Biochemist: The target is a YlxR family protein from Actinomycetota, and the binder is a nanobody, numbered sequentially along the chain shown.
Target sequence: MTPRRTCIGCRRVRPQDELVRVARTAQGELVLSRRQPGRGAWLCPGSPVCLAAAERRGGFARALRASVSAEAVATLRERLGA
Starting nanobody: QVQLVESGGGLVQPGGSLRLSCAASGFTVRSYSMAWFRQAPGKEREGVSWLFPGTTAATYVDSVKDRFTISRHNANNTVYLQMNMLKPEDTAIYYCAAGKEPPYIRDPNSYDYWGQGTQVTVSS

In silico complex, binder last:
């Protein structure tokens, strides 16, 4: 059974294999990884609206329980192809 | 030894359908980011569709949204591209690509393995 996660952008609950997992590295970068240990932020892939909403509401910092820079989010946007 | 082999290309009339297959060996498609790229004569290779690492989630270039569907079929270690409502501008060589957690999903340089390509021609 696939766990369900909430997208930090649109707040919809979906099976986790329909979402991307965003993790925070020790250097403060945001990466797409299912293997990085620790907390993850779950996001609808390919959705500029969800990414923008997550950024605007401080959703990354809340989900990851860590500070998240504007530069880290800008780099994540490039990783996602947004 | 890692190998990707595309098949299913051919000649089709506008409005028709084709299904491309990408058979993988040497690794398990379940854990990889899988993608389709295409290259028309005289043009740069462009991305078509991407499966995010380890997911069923996909994204598409705008020109193929609602017409193309990428899917992962773990039992036969194969990725498919279902192409519907084909247009002459879809004519290209289609390439399958694989990357384990590519740092930039849409960047072709983030993909480690590539197939030889299969020709799709859409012509009246």
């Amino acid at each position: 059974m696939t766990p369900r996660r909430t997208c930090i952008g649109c707040r919809r609950v979906r099976p986790q294999d329909e979402l991307v997992r965003v993790a925070r590295t020790a250097q403060g970068e945001l990466v797409l990884s299912r293997r990085q240990p620790g907390r993850g932020a779950w996001l609808c892939p390919g959705s500029p609206v969800c990414l923008a909403a997550a950024e605007r509401r401080g959703g990354f910092a809340r989900a990851l329980r860590a500070s998240v820079s504007a530069e880290a989010v800008a780099t994540l946007r490039e990783r996602l192809g947004a | 030894q890692v190998q990707l082999v595309e098949s299913g290309g051919g000649l089709v009339q506008p409005g028709g359908s084709l299904r491309l297959s990408c058979a993988a060996s040497g690794f398990t498609v379940r854990s990889y980011s899988m993608a389709w790229f295409r290259q028309a004569p005289g043009k740069e290779r462009e991305g078509v569709s991407w499966l995010f690492p380890g997911t069923t989630a996909a994204t598409y270039v705008d020109s193929v949204k609602d017409r193309f569907t990428i899917s992962r079929h773990n039992a036969n270690n194969t990725v498919y591209l279902q192409m519907n409502m084909l247009k002459p501008e879809d004519t290209a060589i289609y390439y399958c690509a694989a990357g384990k957690e590519p740092p930039y999903i849409r960047d072709p340089n983030s993909y480690d393995y590539w197939g030889q390509g299969t020709q799709v021609t859409v012509s009246s």
Everything discussed here, structures and binding outcomes alike, is computed; nothing has been measured. The first step pairs T59→V in CDR2 with Y104→F in CDR3. How does that variant bind compared with the starting design, our first baseline?

Structural biologist: It is predicted to bind more weakly, so the baseline stays. T59 has no steady target contact, and V59 only grazes the target's P45 and G46. F104 keeps Y104's contacts with the target's E78 and R79 and adds T75. Elsewhere, the binder's E101 loses its hydrogen bond to the backbone of the target's R34 and its contact with R35. That lost polar anchoring may outweigh the small gains, though the two mutations can't be separated.

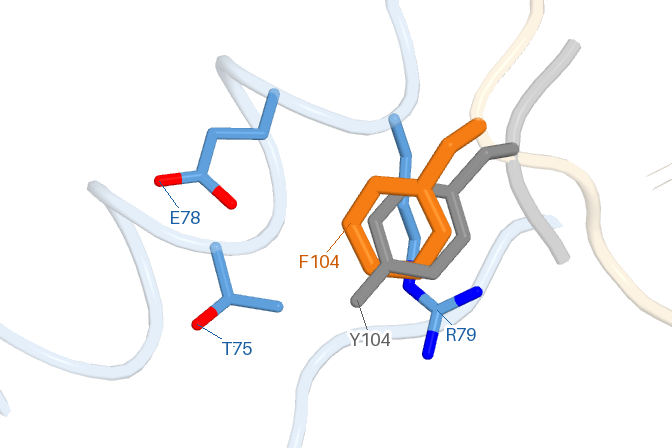
Close-up of Y104→F, with the old side chain gray, the new one orange, and the target's T75, E78 and R79 blue. Throughout, dashed lines are the polar contacts of just the one model drawn; only those that persist from model to model count as bonds in the text.

Biochemist: From the same baseline, T55→V in CDR2, alone. Would the binder hold the target more firmly?

Structural biologist: No, less firmly, by prediction, and the baseline is unchanged. T55 sits against the target's D17; V55 turns to E18, L19 and V20 instead. The binder's F52 and P102 both gain the target's L32, but A57 lets go of P45 and E101 loses its hydrogen bond to S33. The contacts pull both ways and don't clearly explain the drop.

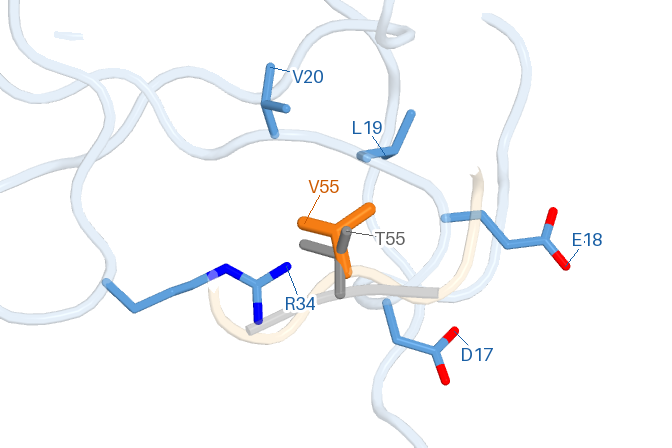
Close-up of T55→V beside the target's D17, E18, L19, V20 and R34.

Biochemist: Next, three together: G54→L and A57→L in CDR2, and R106→N in CDR3. What do they do to affinity?

Structural biologist: They are predicted to lower it greatly, and the baseline stays. In the baseline, G54 just grazes the target's R34, A57 rests on P45 and R106 lies against G81. The variant has no reliable modelled placement, so its new contacts can't be read. One possible reason is size: leucine is much bulkier than the alanine beside P45. The blame can't be divided among the three.

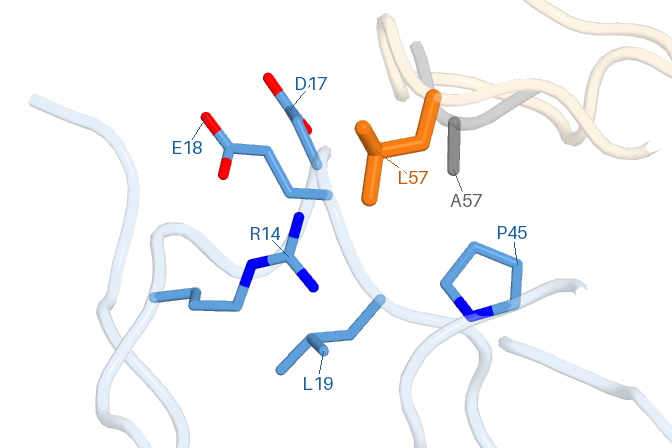
Close-up of A57→L near the target's R14, D17, E18, L19 and P45.

Biochemist: Now F52→W in CDR2 with Y104→N in CDR3. How does this variant compare?

Structural biologist: It is expected to bind far more weakly, so nothing carries forward. F52 fills a greasy patch made by the target's V20, P45 and L80, while Y104 covers E78 and R79. The model can't place the variant dependably. Tryptophan may be too large for the space phenylalanine occupies, but the asparagine arrived with it and could be equally at fault.

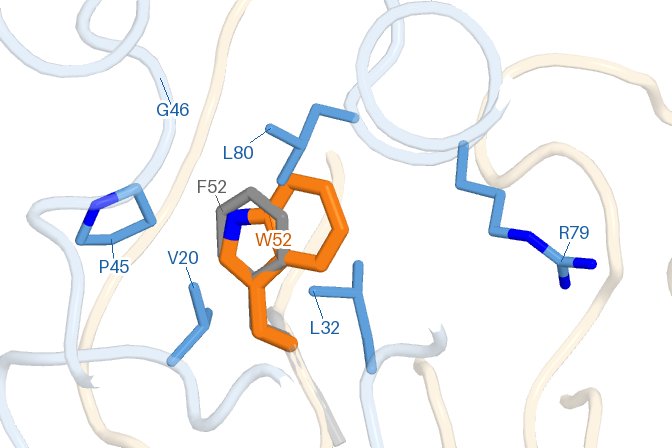
Close-up of F52→W near the target's V20, L32, P45, G46, R79 and L80.

Biochemist: Still from the starting design: G54→E, T55→V and T59→V, all in CDR2. Is the grip firmer with these in place?

Structural biologist: Yes, firmer, by prediction, and all three become part of the new baseline. E54 lightly touches the target's D17 and R34, V55 rests on E18 and L19, and V59 now lies against P45 and G46. The binder's T56 also gains contact with D17, although E101 gives up S33. T55→V alone was predicted to weaken binding, so E54 and V59 together seem to change its value. V59's greasy contact with P45 may help, but neither partner has been isolated.

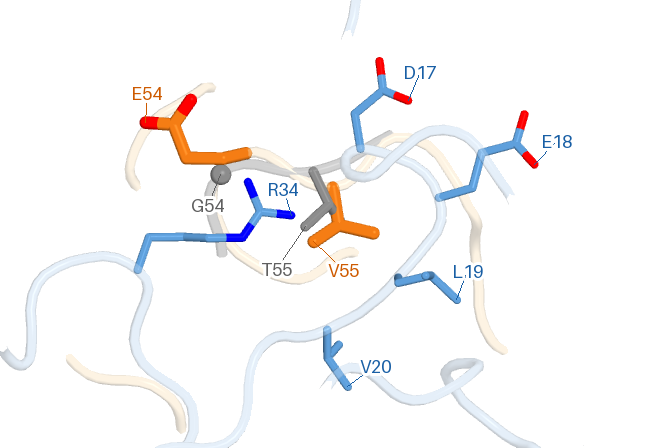
Close-up of T55→V and G54→E beside the target's D17, E18, L19, V20 and R34.

Biochemist: On that new baseline, V55→A, T56→D and V59→G, again all in CDR2. What happens to affinity?

Structural biologist: The prediction is a large loss, and the baseline stands. Before the change, T56 pairs backbone to backbone with the target's D17, and its side chain also hydrogen-bonds to D17's backbone. V55 and V59 supply the greasy contacts on either side. No dependable pose comes back for the variant. D56 would bring a negative charge close to the negative D17, a likely source of repulsion, but the two trimmed valines may contribute.

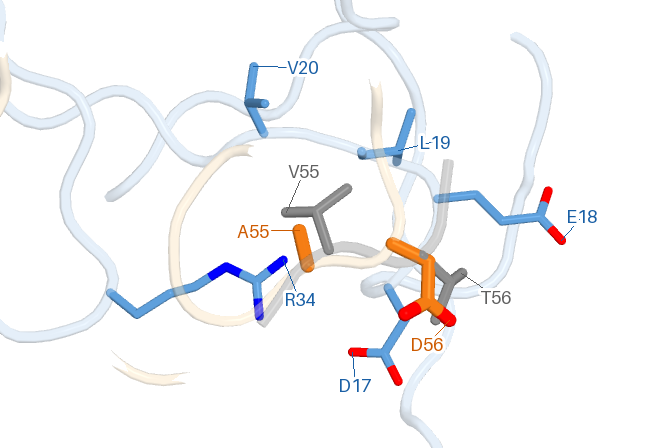
Close-up of V55→A and T56→D near the target's D17, E18, L19, V20 and R34.

Biochemist: Turning to CDR3: P103→G, I105→F and R106→S together. How does the variant bind?

Structural biologist: Much more weakly than the baseline, according to the prediction, so the baseline holds. P103 only skims the target's R79. I105 pairs with R79 through the backbones and rests on L80 and G81, and R106's side chain hydrogen-bonds to G81's backbone. The variant's placement is too uncertain to read. Serine is much shorter than arginine and may not reach G81, though any of the three could be responsible.

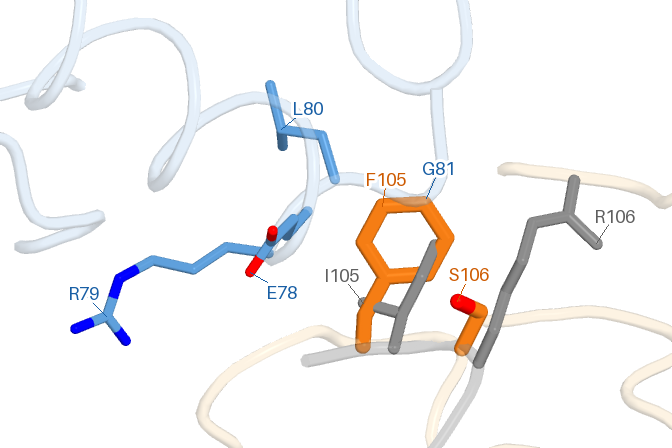
Close-up of I105→F and R106→S, laid onto the earlier design's pose, with the target's E78, R79, L80 and G81.

Biochemist: Then E54→Y and V59→T in CDR2, with Y104→N in CDR3. Does the binder hold on better?

Structural biologist: No, less well, by prediction, and the baseline remains. Y54 actually gains: it covers the target's R34 and hydrogen-bonds to R35. But T59 keeps G46 and loses P45, and N104 keeps only E78, where Y104 also covered T75 and R79. Asparagine is small and has no aromatic ring, which probably costs surface coverage, though the three effects are mixed.

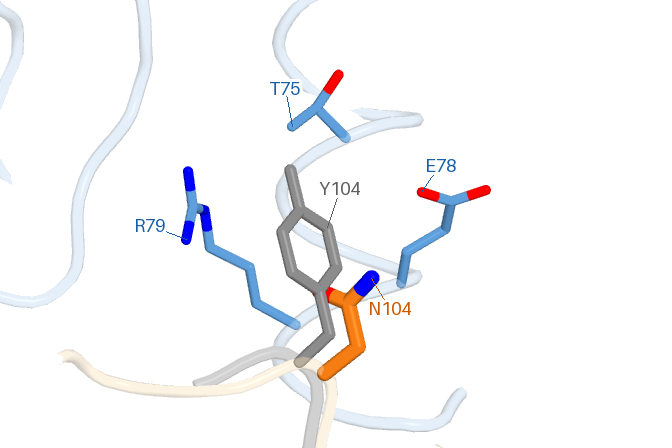
Close-up of Y104→N beside the target's T75, E78 and R79.

Biochemist: Two in CDR3 now: Y104→F and R106→K. What do they do to affinity?

Structural biologist: They leave it about the same, the prediction says, and the baseline isn't replaced. F104 touches the same target residues as Y104: T75, E78 and R79. K106 still hydrogen-bonds to G81's backbone and rests against G81. Both swaps are conservative, since the ring and the positive charge survive, which fits the flat result.

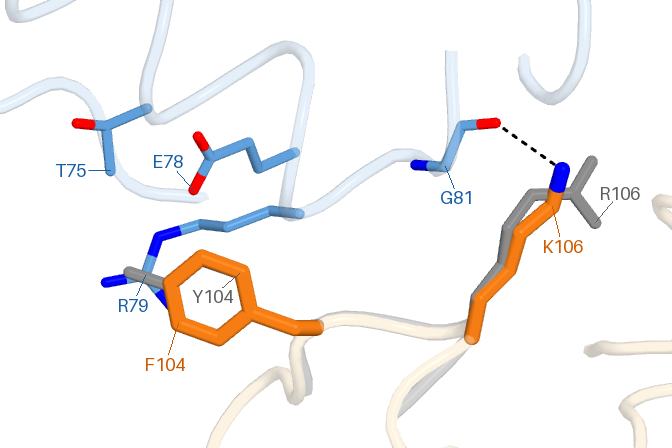
Close-up of Y104→F and R106→K near the target's T75, E78, R79 and G81.

Biochemist: A single mutation in CDR2: V55→T, which restores the starting residue while E54 and V59 stay. How does it bind?

Structural biologist: Far more weakly than the baseline, as predicted, so V55 stays. T55 hydrogen-bonds to the backbone of the target's D17 and sits against D17, but gives up V55's contacts with E18 and L19. Around it, the binder's F52 loses L80, P102 loses L32, and K100 returns to an uncomfortable spot beside the equally positive R35. The new hydrogen bond apparently doesn't repay the lost greasy contact.

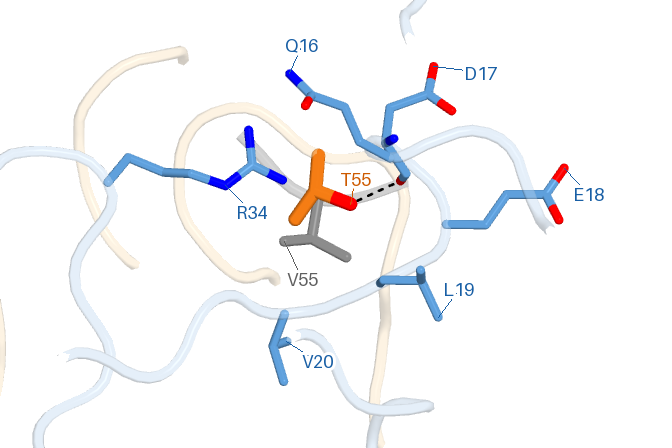
Close-up of V55→T with the target's Q16, D17, E18, L19, V20 and R34.

Biochemist: Next, P53→A in CDR2 with Y104→F in CDR3. Is the hold firmer?

Structural biologist: Yes, the prediction is a firmer hold, and both mutations join the baseline. Yet the contacts barely explain it. Neither P53 nor A53 steadily touches the target, and F104 meets the same T75, E78 and R79 as Y104. The gain can't be assigned to either change.

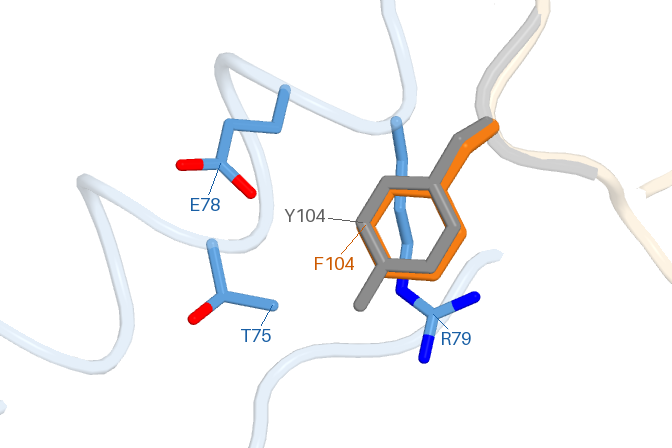
Close-up of Y104→F against the target's T75, E78 and R79.

Biochemist: From this updated baseline: T56→L and A57→N in CDR2, plus I105→F in CDR3. What is the effect on affinity?

Structural biologist: A large predicted drop, so none is kept. L56 retains the backbone pairing with the target's D17 but loses the side-chain hydrogen bond, which leucine cannot make. N57 hydrogen-bonds to E18's backbone yet leaves P45. F105 keeps its backbone pairing with R79 but shifts its side chain from L80 and G81 to L32. The binder's F52 also loses L80. The missing T56 hydrogen bond is a plausible cost, not a proven one.

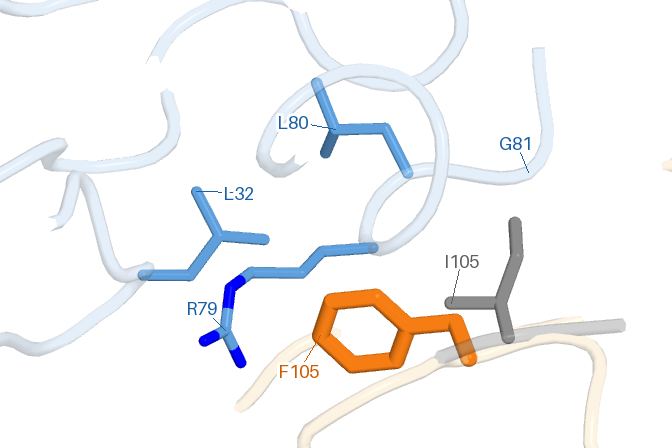
Close-up of I105→F near the target's L32, R79, L80 and G81.

Biochemist: The same CDR3 position, now on its own: I105→A. How does this one compare?

Structural biologist: It is predicted to bind more tightly, and A105 enters the baseline. A105 keeps the backbone pairing with the target's R79 but drops I105's contacts with L80 and G81. In exchange, the binder's W50, in CDR2, hydrogen-bonds through its side chain to L80's backbone and settles on G81. The smaller alanine may make room for W50. Because this mutation came alone, the predicted gain belongs to it.

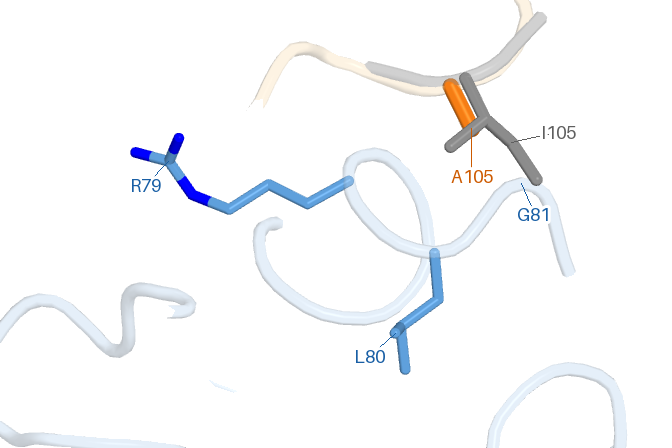
Close-up of I105→A beside the target's R79, L80 and G81.

Biochemist: With A105 in place, F52→Y in CDR2 and P103→Y in CDR3. Does the binder grip more firmly?

Structural biologist: No, far less firmly, by prediction, and the baseline stands. Y52 keeps the target's V20, L32 and P45 and hydrogen-bonds to L80's backbone. Y103 hydrogen-bonds to E29 and covers R79. Against that, W50 loses its own hydrogen bond to L80's backbone, V55 loses V20 and P102 loses L32. Tyrosine's polar hydroxyl may suit this greasy patch poorly, but Y103 could also be the culprit.

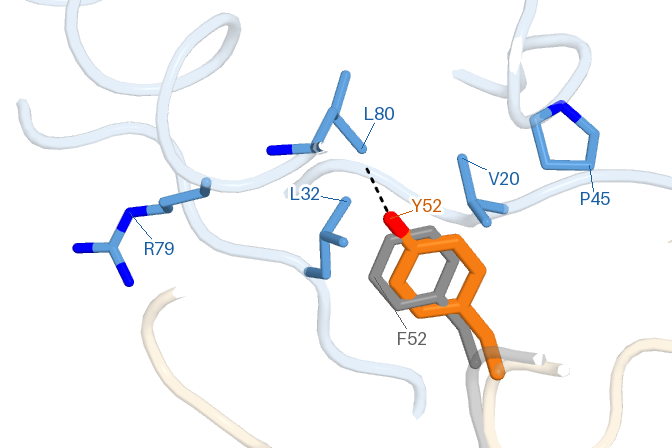
Close-up of F52→Y with the target's V20, L32, P45, R79 and L80.

Biochemist: Two in CDR3 again: F104→L and R106→Q. What do they do to affinity?

Structural biologist: They lower it greatly, the prediction says, so the baseline is kept. L104 touches only the target's R79, where F104 also covered T75 and E78. Q106 merely brushes G81 and no longer hydrogen-bonds to its backbone. Losing both the aromatic ring and the arginine's reach probably hurts, in unknown proportions.

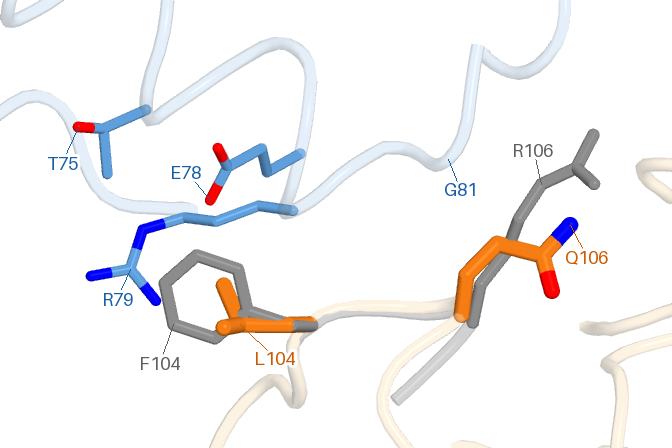
Close-up of F104→L and R106→Q near the target's T75, E78, R79 and G81.

Biochemist: And T56→S with A57→K in CDR2, plus A105→S in CDR3. How does that variant bind?

Structural biologist: Far more weakly than the baseline, by prediction, and the baseline is unchanged. T56 holds the target's D17, A57 fits against E18 and P45, and A105 pairs with R79 through the backbone. The variant's pose can't be trusted. K57 might have been drawn to the negative E18, but a long, charged chain may fit badly where a small alanine sits beside P45. The three remain entangled.

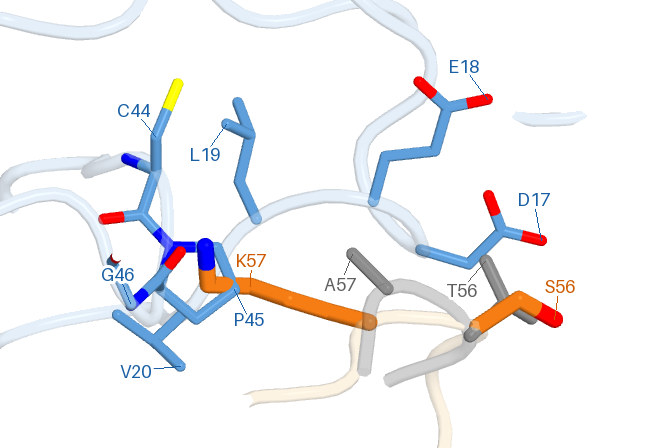
Close-up of A57→K and T56→S, laid onto the earlier design's pose, with the target's D17, E18, L19, V20, C44, P45 and G46.

Biochemist: So which design comes out on top?

Structural biologist: The one carrying P53→A, G54→E, T55→V, T59→V, Y104→F and I105→A. It is predicted to bind far better than the starting nanobody, with a confidently modelled interface.
Best design: QVQLVESGGGLVQPGGSLRLSCAASGFTVRSYSMAWFRQAPGKEREGVSWLFAEVTAAVYVDSVKDRFTISRHNANNTVYLQMNMLKPEDTAIYYCAAGKEPPFARDPNSYDYWGQGTQVTVSS

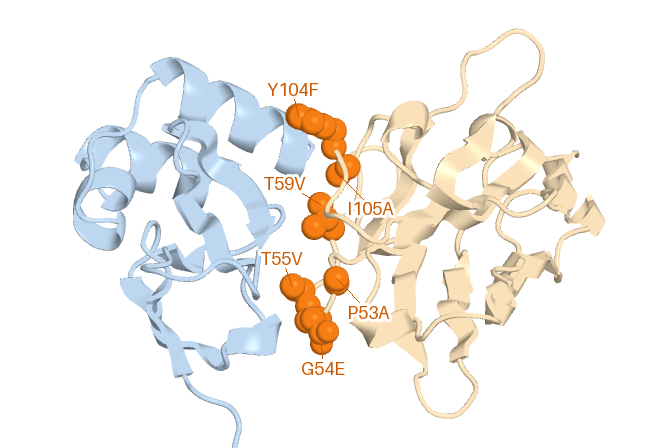
The whole final complex, with the target pale blue, the binder pale orange, and the side chains that differ from the start shown as orange spheres.

Biochemist: What does this target want from a binder, then?

Structural biologist: In CDR2, the predictions favor a greasy, well-fitted surface. F52 covers the target's V20, L32, P45 and L80; tryptophan and tyrosine there both appeared in losing combinations. V55 is favored once E54 and V59 are present, but not alone in the starting design. V59 suits P45 and G46. T56 should keep its hydrogen bonds to D17, and A57 should stay small; every replacement tried at either position came in a losing set, so that advice is tentative.

In CDR3, position 104 favors an aromatic ring over T75, E78 and R79: phenylalanine does at least as well as tyrosine in most pairings, while asparagine and leucine appear only in losing ones. Position 106 favors a long, positive side chain reaching G81's backbone; lysine looks tolerable, whereas asparagine, serine and glutamine all came with losses. At 105, small alanine is the best-supported choice, because it was tested alone and leaves W50 engaged with L80 and G81.

What to avoid, on these predictions, is bulk at 57, a negative charge at 56 facing D17, and trading greasy contacts for a lone hydrogen bond, as V55→T did.